Side-chain replacements in a minibinder for a Shewanella DP-EP family protein

Our target is a DP-EP family protein from Shewanella, possibly just one domain of it: MGSSNELDTHEVMVSVVKEGADFKFSFTPELVEVHEKECRVVYKFDKSNTFGLMFAGAVFPQTQEYEAELININGILEDIKSVKIKGAGDKLVIKNKNKKHGLIGFNLLLCTKDGACYKSQDPQINNSPKL

Our starting binder has this sequence: QLSIKTQVALAAFERLSNALIDDPYMSESDFQFFVMVFLVFVQHNFGNEDEEPGEDDEIITKEERKLVRRLRKRFLKIARKMLKVRRALRQ

The two are predicted to dock like this:
């Protein structure tokens, strides 16, 4: 009621299944359709996360050249304003501007409290600004 | 007491830096993944210190932020050293 959050929010449920020494992640929905000018896309685990997995971040394809400079990536995707980890690691929030038409594919990074790290399949955001 | 994010940062630093040091012959994709994971983790969990925490967010102290900045700096030194080692091994 007194929230200052005026942005539309798209929620994505993340399910996880252990497969050997690794995990398989799935997303509901797998594709987020965005039509508004700016929104939040919130990834959160459902009850299948009995493994203590926490969100560590998100990696976008055009920001993966760490070796050249060993510097922090900045999203070269103009529409990704920020990525934040919330709720002690159980939520990942992407602020998306939806200025440019296109499909944004990326990976989620997950970790456990002991520092083991994993990469998800590609959740997707489809931006469709008004022309 | 340290926040959960800071505890994970310490654990990830140790685990990832040891992985880089222990196997200089690791694949290029594994090397990039380990470096990327730590740097992205720090950026997305600690990089927005000017924003106020939400009601379900942990409070991260200035001392914890200083610690994580030192961990990041040290991790980068290790990664750069291992780049040199790897280049020397891959004639």
């Amino acid at each position: 009621m007194g929230s200052s959050n005026e942005l539309d929010t798209h929620e994505v449920m993340v399910s996880v299944v252990k497969e050997g020494a690794d995990f398989k992640f799935s997303f509901t929905p797998e594709l987020v359709e965005v039509h508004e000018k700016e929104c939040r896309v919130v990834y959160k685990f459902d009850k299948s996360n009995t493994f203590g997995l926490m969100f560590a971040g998100a990696v976008f394809p055009q920001t993966q050249e760490y070796e050249a400079e060993l510097i922090n990536i900045n999203g070269i995707l103009e529409d990704i304003k920020s990525v934040k980890i919330k709720g002690a690691g159980d939520k990942l929030v992407i602020k998306n501007k939806n200025k440019k038409h296109g499909l944004i594919g990326f990976n989620l990074l997950l970790c456990t409290k002991d520092g083991a790290c994993y990469k998800s399949q590609d959740p997707q955001i489809n931006n469709s600004p008004k022309l | 007491q340290l926040s959960i994010k800071t505890q994970v940062a310490l654990a990830a630093f140790e685990r990832l830096s040891n992985a880089l040091i222990d196997d200089p012959y690791m694949s290029e994709s594994d090397f990039q993944f380990f470096v990327m994971v730590f740097l992205v983790f720090v950026q997305h969990n600690f990089g927005n210190e000017d924003e106020e925490p939400g009601e379900d967010d942990e409070i991260i102290t200035k001392e914890e932020r200083k610690l994580v900045r030192r961990l990041r700096k040290r991790f980068l030194k290790i990664a750069r050293k291992m780049l040199k080692v790897r280049r020397a091994l891959r004639q």

All the structures and binding effects here are computed rather than measured, and they may be mistaken.

We take the starting binder as our template, the best design so far, and make K5F and V8N in its first helix. Lys5 lies against the target's Ile85 and hydrogen-bonds to its backbone, while Val8 rests on Met54 and Lys113. The pair is predicted to make the binder less sticky. Phe5 moves to the target's Ala88 and Gly89, and Asn8 only grazes its partners. Losing either the hydrogen bond or the nonpolar contact could be responsible.

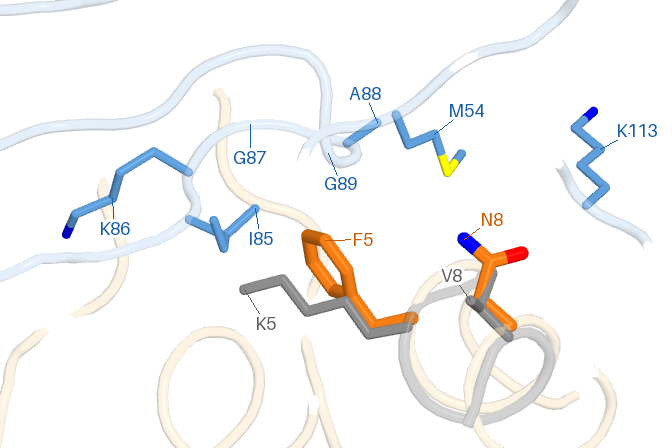
K5F and V8N near the target's Met54, Ile85, Ala88 and Lys113, with old side chains gray, new ones orange and target residues blue. Each close-up shows one of several predicted models, with close polar atoms joined by dashes; the text goes by what most predictions agree on, which may be fewer bonds.

Next come I4V, L39V and E58Q. Ile4 touches the target's Met54, Leu39 in the second helix brushes Ile71, and Glu58 in a loop meets Ala88. Predicted affinity hardly changes. Val4 loses contact, Val39 settles on the target's Ala68, and Gln58 skims the surface. These contacts may be minor, or gains may offset losses. We keep the template.

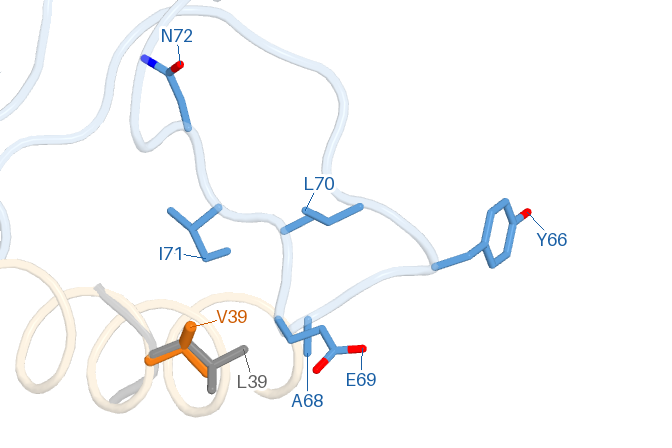
L39V beside the target's Ala68, Leu70 and Ile71.

Now consider F41Y, in the second helix, where Phe41 sits on the target's Ala56. This mutant should come out about level with the template, which stays. Tyr41 makes the same contact, so the ring seems to do the work and the hydroxyl to add little.

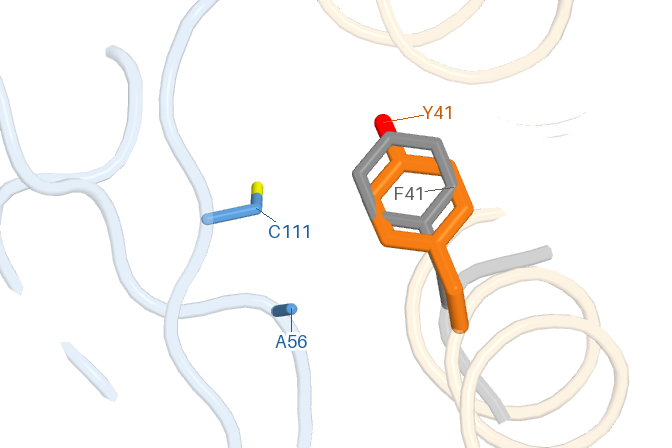
F41Y with the target's Ala56 and Cys111.

Let's combine A9F, A79V and L83R. Ala9 has no steady partner, while Ala79 and Leu83, in the third helix, both touch the target's Leu70. The modelled binder becomes stickier, and this is our new template. Yet Phe9 and Val79 make no steady contact, and Arg83 only grazes the target's Tyr66. The binder's His44 gains a backbone hydrogen bond to Ile85, but that also appeared with I4V, L39V and E58Q, so the contacts leave the gain unexplained.

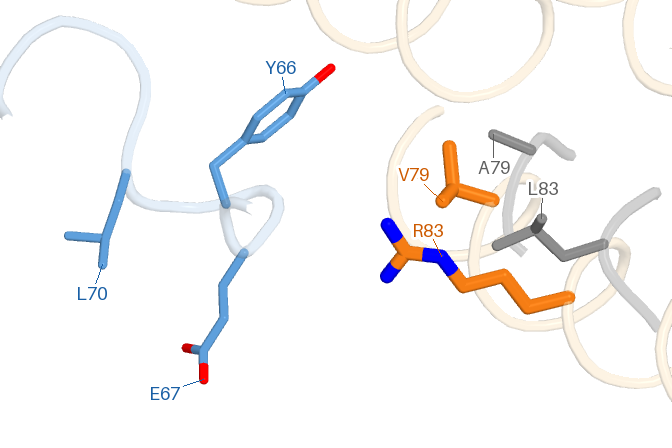
L83R and A79V near the target's Tyr66, Glu67 and Leu70.

We turn to K5I, V8S and M36L. Lys5 bonds to the target's Ile85 backbone, Val8 touches Met54, Cys111 and Lys113, and Met36 in the second helix meets Tyr66. Predicted affinity falls sharply. Leu36 finds the target's Val59 and Ile71, but Ile5 has no steady partner and Ser8 scarcely reaches the surface. As with K5F and V8N, the first helix probably loses its grip.

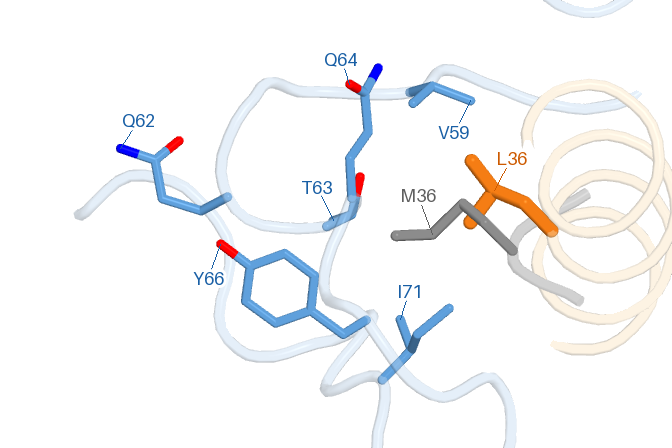
M36L among the target's Val59, Tyr66 and Ile71.

Take G54D and L76K. The binder's Gly54, in the loop, brushes the target's Lys86, and Leu76 in the third helix rests on Ala68. This mutant should finish ahead of the template, so we carry both replacements forward. Lys76 keeps that contact and adds a salt bridge to the target's Glu69, while Asp54 puts a negative charge near Lys86, though barely touching it. Complementary charge is a plausible reason, but we cannot divide the credit.

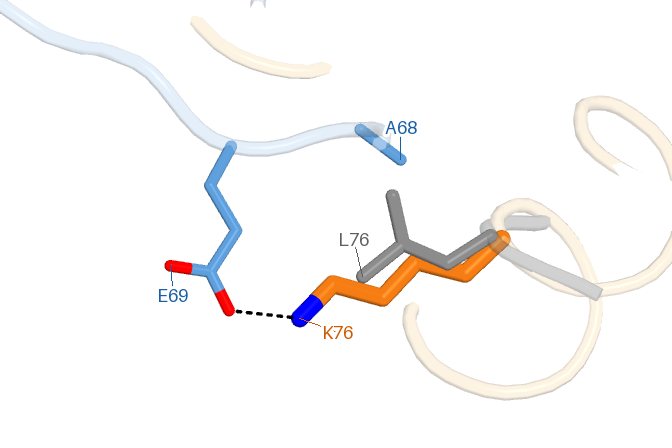
L76K beside the target's Ala68 and Glu69.

Here are V37I and E58R. Val37, in the second helix, lies on the target's Leu109 and Cys117, and Glu58 touches Ala88. In the model, the binder turns less sticky. Ile37 reaches no new partners, Arg58 has no steady contact, and the binder's Asp57 loses its salt bridge to Lys86. Perhaps a positive charge is unwelcome near the target's lysines, although the isoleucine may also contribute.

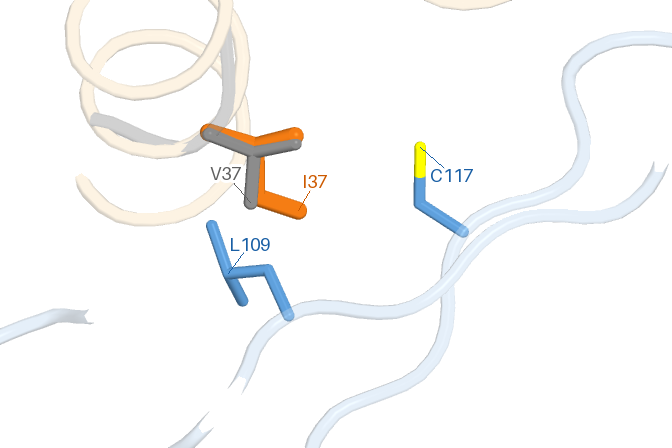
V37I against the target's Leu109 and Cys117.

Our next mutant has M36Y, E49R and D57E. Met36 now contacts the target's Val59, Thr63, Gln64 and Leu70. In the loop, Glu49 has no steady partner, while Asp57 pairs with Lys86 and bonds to the Gly87 backbone. Computed affinity decreases. Tyr36 shifts to the target's Tyr66 and Ile71, Arg49 stays free, and Glu57 loses both of the aspartate's bonds. Keeping the charge may not suffice when the reach changes, though the displaced packing could matter too.

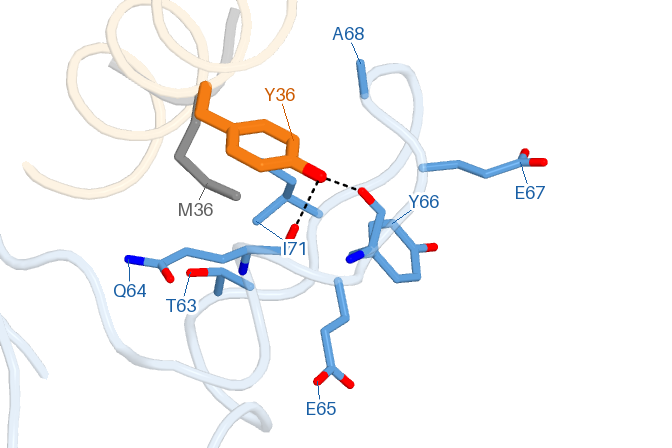
M36Y near the target's Thr63, Gln64, Tyr66 and Ile71.

Now we make H44V alone. His44, in the second helix, nestles against the target's Gly57, Ala58 and Val83, and hydrogen-bonds to the backbones of Ala58 and Ile85. We expect this mutant to fall far behind the template. Val44 still touches the target's Gly57, Val83 and their neighbours, but both hydrogen bonds vanish. Nonpolar contact apparently cannot replace a side chain that both fits here and satisfies the target's backbone.

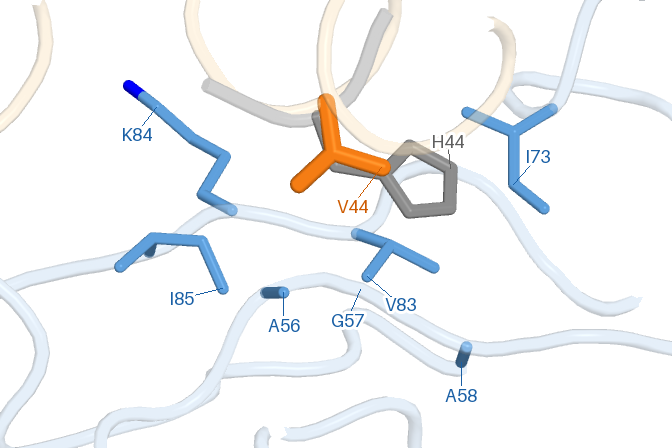
H44V among the target's Gly57, Ala58, Val83 and Ile85.

Moving into the loop, we try G47W, E49A and P53Q. Gly47 grazes the target's Lys84, and the other two have no steady partners. The binder is predicted to be less sticky. Trp47 and Ala49 make no lasting contact, and Gln53 only brushes Lys84. The contacts give no clear cause, though replacing glycine and proline may disturb the loop's shape.

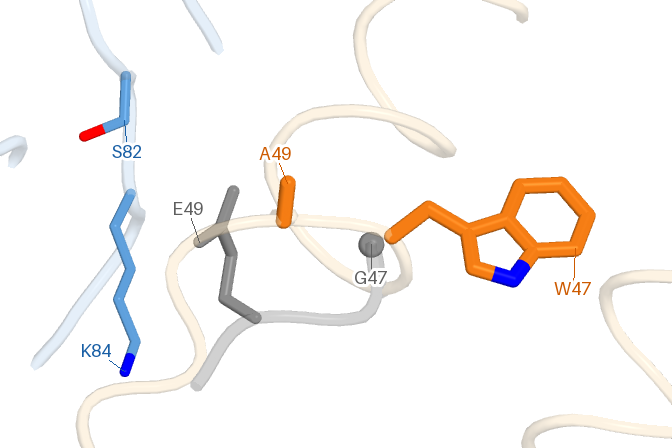
G47W and E49A near the target's Ser82 and Lys84.

Back in the second helix, we pair M36T with V40L. Met36 spans the target's Val59, Thr63, Gln64 and Leu70, and Val40 touches Gly57, Val59, Leu70 and Leu109. Modelled affinity goes down. Thr36 barely reaches the target, and Leu40 loses Gly57 while keeping the rest. Threonine may be too short, or leucine may fit less snugly beside the glycine.

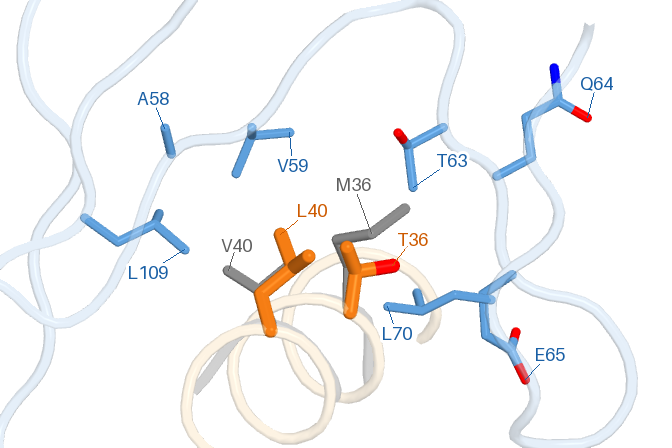
V40L and M36T with the target's Val59, Gln64, Leu70 and Leu109.

Consider K5R, R15A and F33L. Lys5 holds the target's Ile85. Arg15, also in the first helix, forms a salt bridge with Asp114 and lies over Gly115 and Ala116, while Phe33 in the second helix touches Leu109 and Lys119. This mutant should trail the template by a wide margin. The binder shifts on the target, Arg5 loses contact despite its charge, Ala15 cannot form the salt bridge, and Leu33 meets Cys117 instead. Several likely anchors change together, so we cannot single one out.

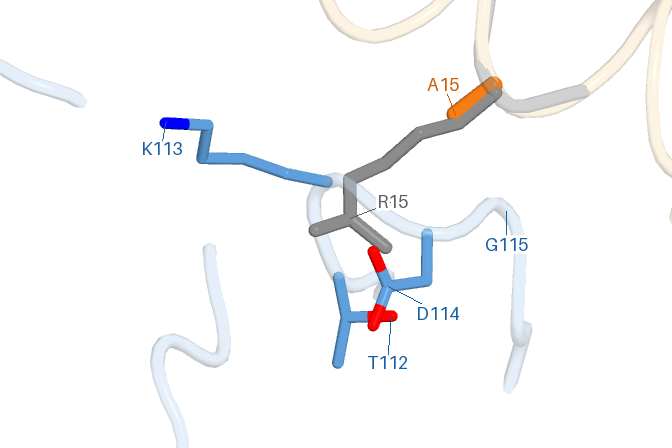
R15A near the target's Asp114 and Gly115, with the old binder laid onto the new pose.

Next is V37F by itself, replacing the valine that rests on the target's Leu109 and Cys117. The prediction is a stickier binder, which becomes our template. Phe37 keeps both partners and adds Ala56, Leu110 and Cys111, while the binder's Leu16 and Phe33 also reach Cys117. The broad ring seems to cover a nonpolar patch that valine and isoleucine only partly reach.

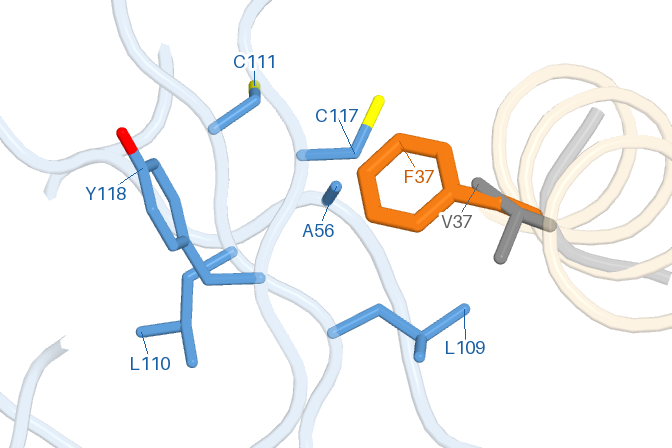
V37F against the target's Ala56, Leu109, Leu110, Cys111 and Cys117.

We now make I4L, A12P and H44N. Ile4 touches the target's Ala88, Ala12 grazes Gly115, and His44 bonds to Ala58 and Ile85. Predicted affinity drops steeply. Leu4 keeps its partner, and Pro12 meets the target's Cys111 and Gly115. Asn44 retains the bond to Ala58 but loses both its packing there and the bond to Ile85. Proline may also distort the first helix, since it lacks the backbone hydrogen that a helix relies on.

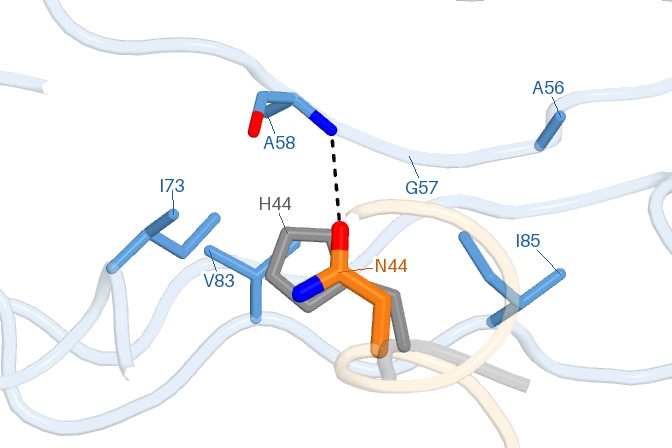
H44N among the target's Gly57, Ala58, Val83 and Ile85.

Let's put H44N with Y25L and Q32L. His44 holds the same site, Tyr25 in a loop has no steady partner, and Gln32 in the second helix hydrogen-bonds to the target's Glu65. This mutant is expected to land behind the template. Neither leucine makes steady contact. Asn44 keeps both hydrogen bonds and adds one to the target's Asn74, but again stops packing against Ala58. Histidine's shape may therefore matter alongside its bonding, though the lost Glu65 bond could also explain the decline.

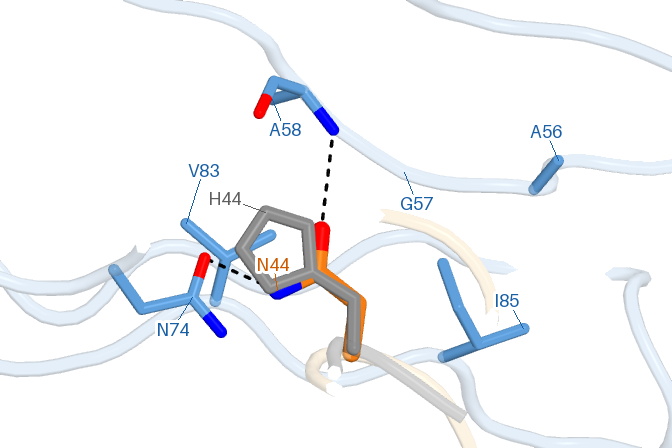
H44N with the target's Ala58, Asn74 and Ile85.

Now take M36L and F41P. Met36 touches the target's Thr63 and Gln64, and Phe41 sits on Ala56. The computed binder is much less sticky. Leu36 keeps only Gln64, and although Pro41 touches Ala56 and Leu109, the binder's Phe33 and Phe37 lose some of their partners. Since tyrosine is tolerated at 41, I suspect the missing ring or a proline kink, without ruling out the leucine.

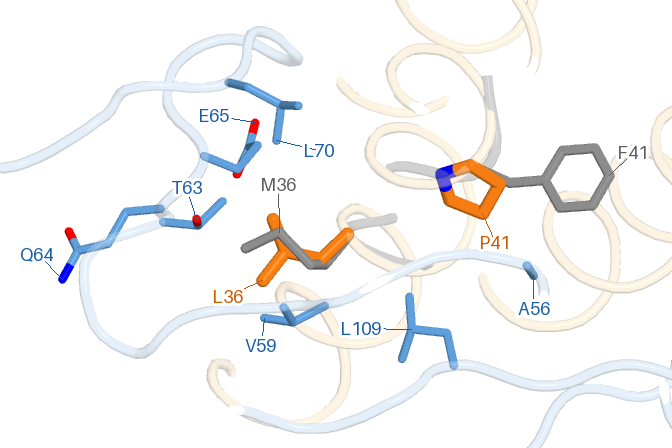
M36L and F41P near the target's Ala56, Thr63, Gln64 and Leu109.

We try F33I alone, where Phe33 lies across the target's Cys117, Tyr118 and Lys119. Predicted affinity decreases greatly. Ile33 merely brushes the target's Val59, the binder shifts, and its Lys5 and Val8 lose their usual partners. The mutant containing F33L also shifted, which suggests that this ring helps to position the whole binder.

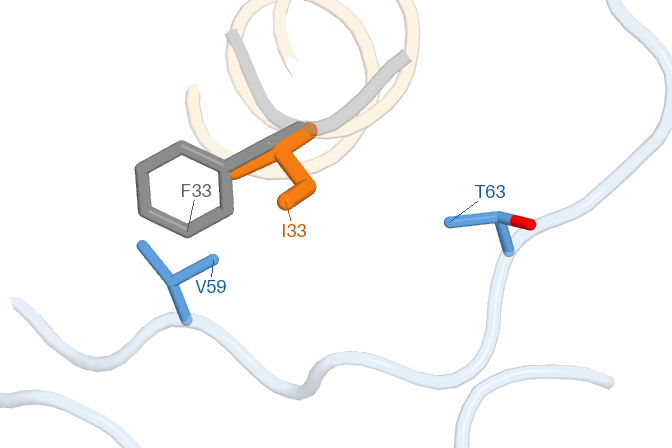
F33I near the target's Val59 and Thr63, with the old binder laid onto the new pose.

Our best design carries A9F, V37F, G54D, L76K, A79V and L83R. It is predicted to bind far better than the start, with a confidently modelled interface.

Here is its sequence: QLSIKTQVFLAAFERLSNALIDDPYMSESDFQFFVMFFLVFVQHNFGNEDEEPDEDDEIITKEERKLVRRLRKRFKKIVRKMRKVRRALRQ

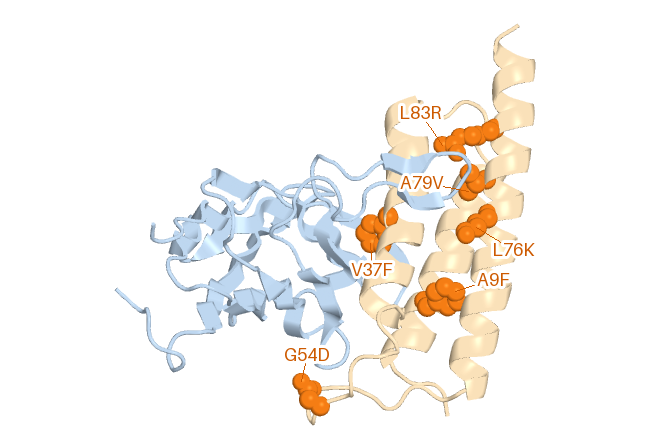
The final complex, with the target pale blue, the binder pale orange and side chains that differ from the start as orange spheres.

So what does this target want? The predictions favor a second helix with phenylalanine at 33, over the target's Cys117 to Lys119, and at 37, over the patch around Leu109. They favor histidine at 44, where it both packs and bonds to the target's backbone. Position 41 accepts phenylalanine or tyrosine. These lessons come from single replacements and are our firmest.

With less certainty, they favor keeping the binder's Met36 and compact Val40, along with Lys5 against the target's Ile85, nonpolar Val8 against Met54, and Arg15 paired with Asp114. They also favor matching charge around this core. In the final model, the binder's acidic Glu51, Asp54, Asp56 and Asp57 pair with target lysines, while its Lys76 and Arg83 pair with Glu69 and Glu65.

The predictions argue against proline within the contacting helices, aliphatic side chains at 33, valine or asparagine at 44, small polar residues at 8, and added positive charge in the acidic loop, bearing in mind that most of those replacements were tried only in combination.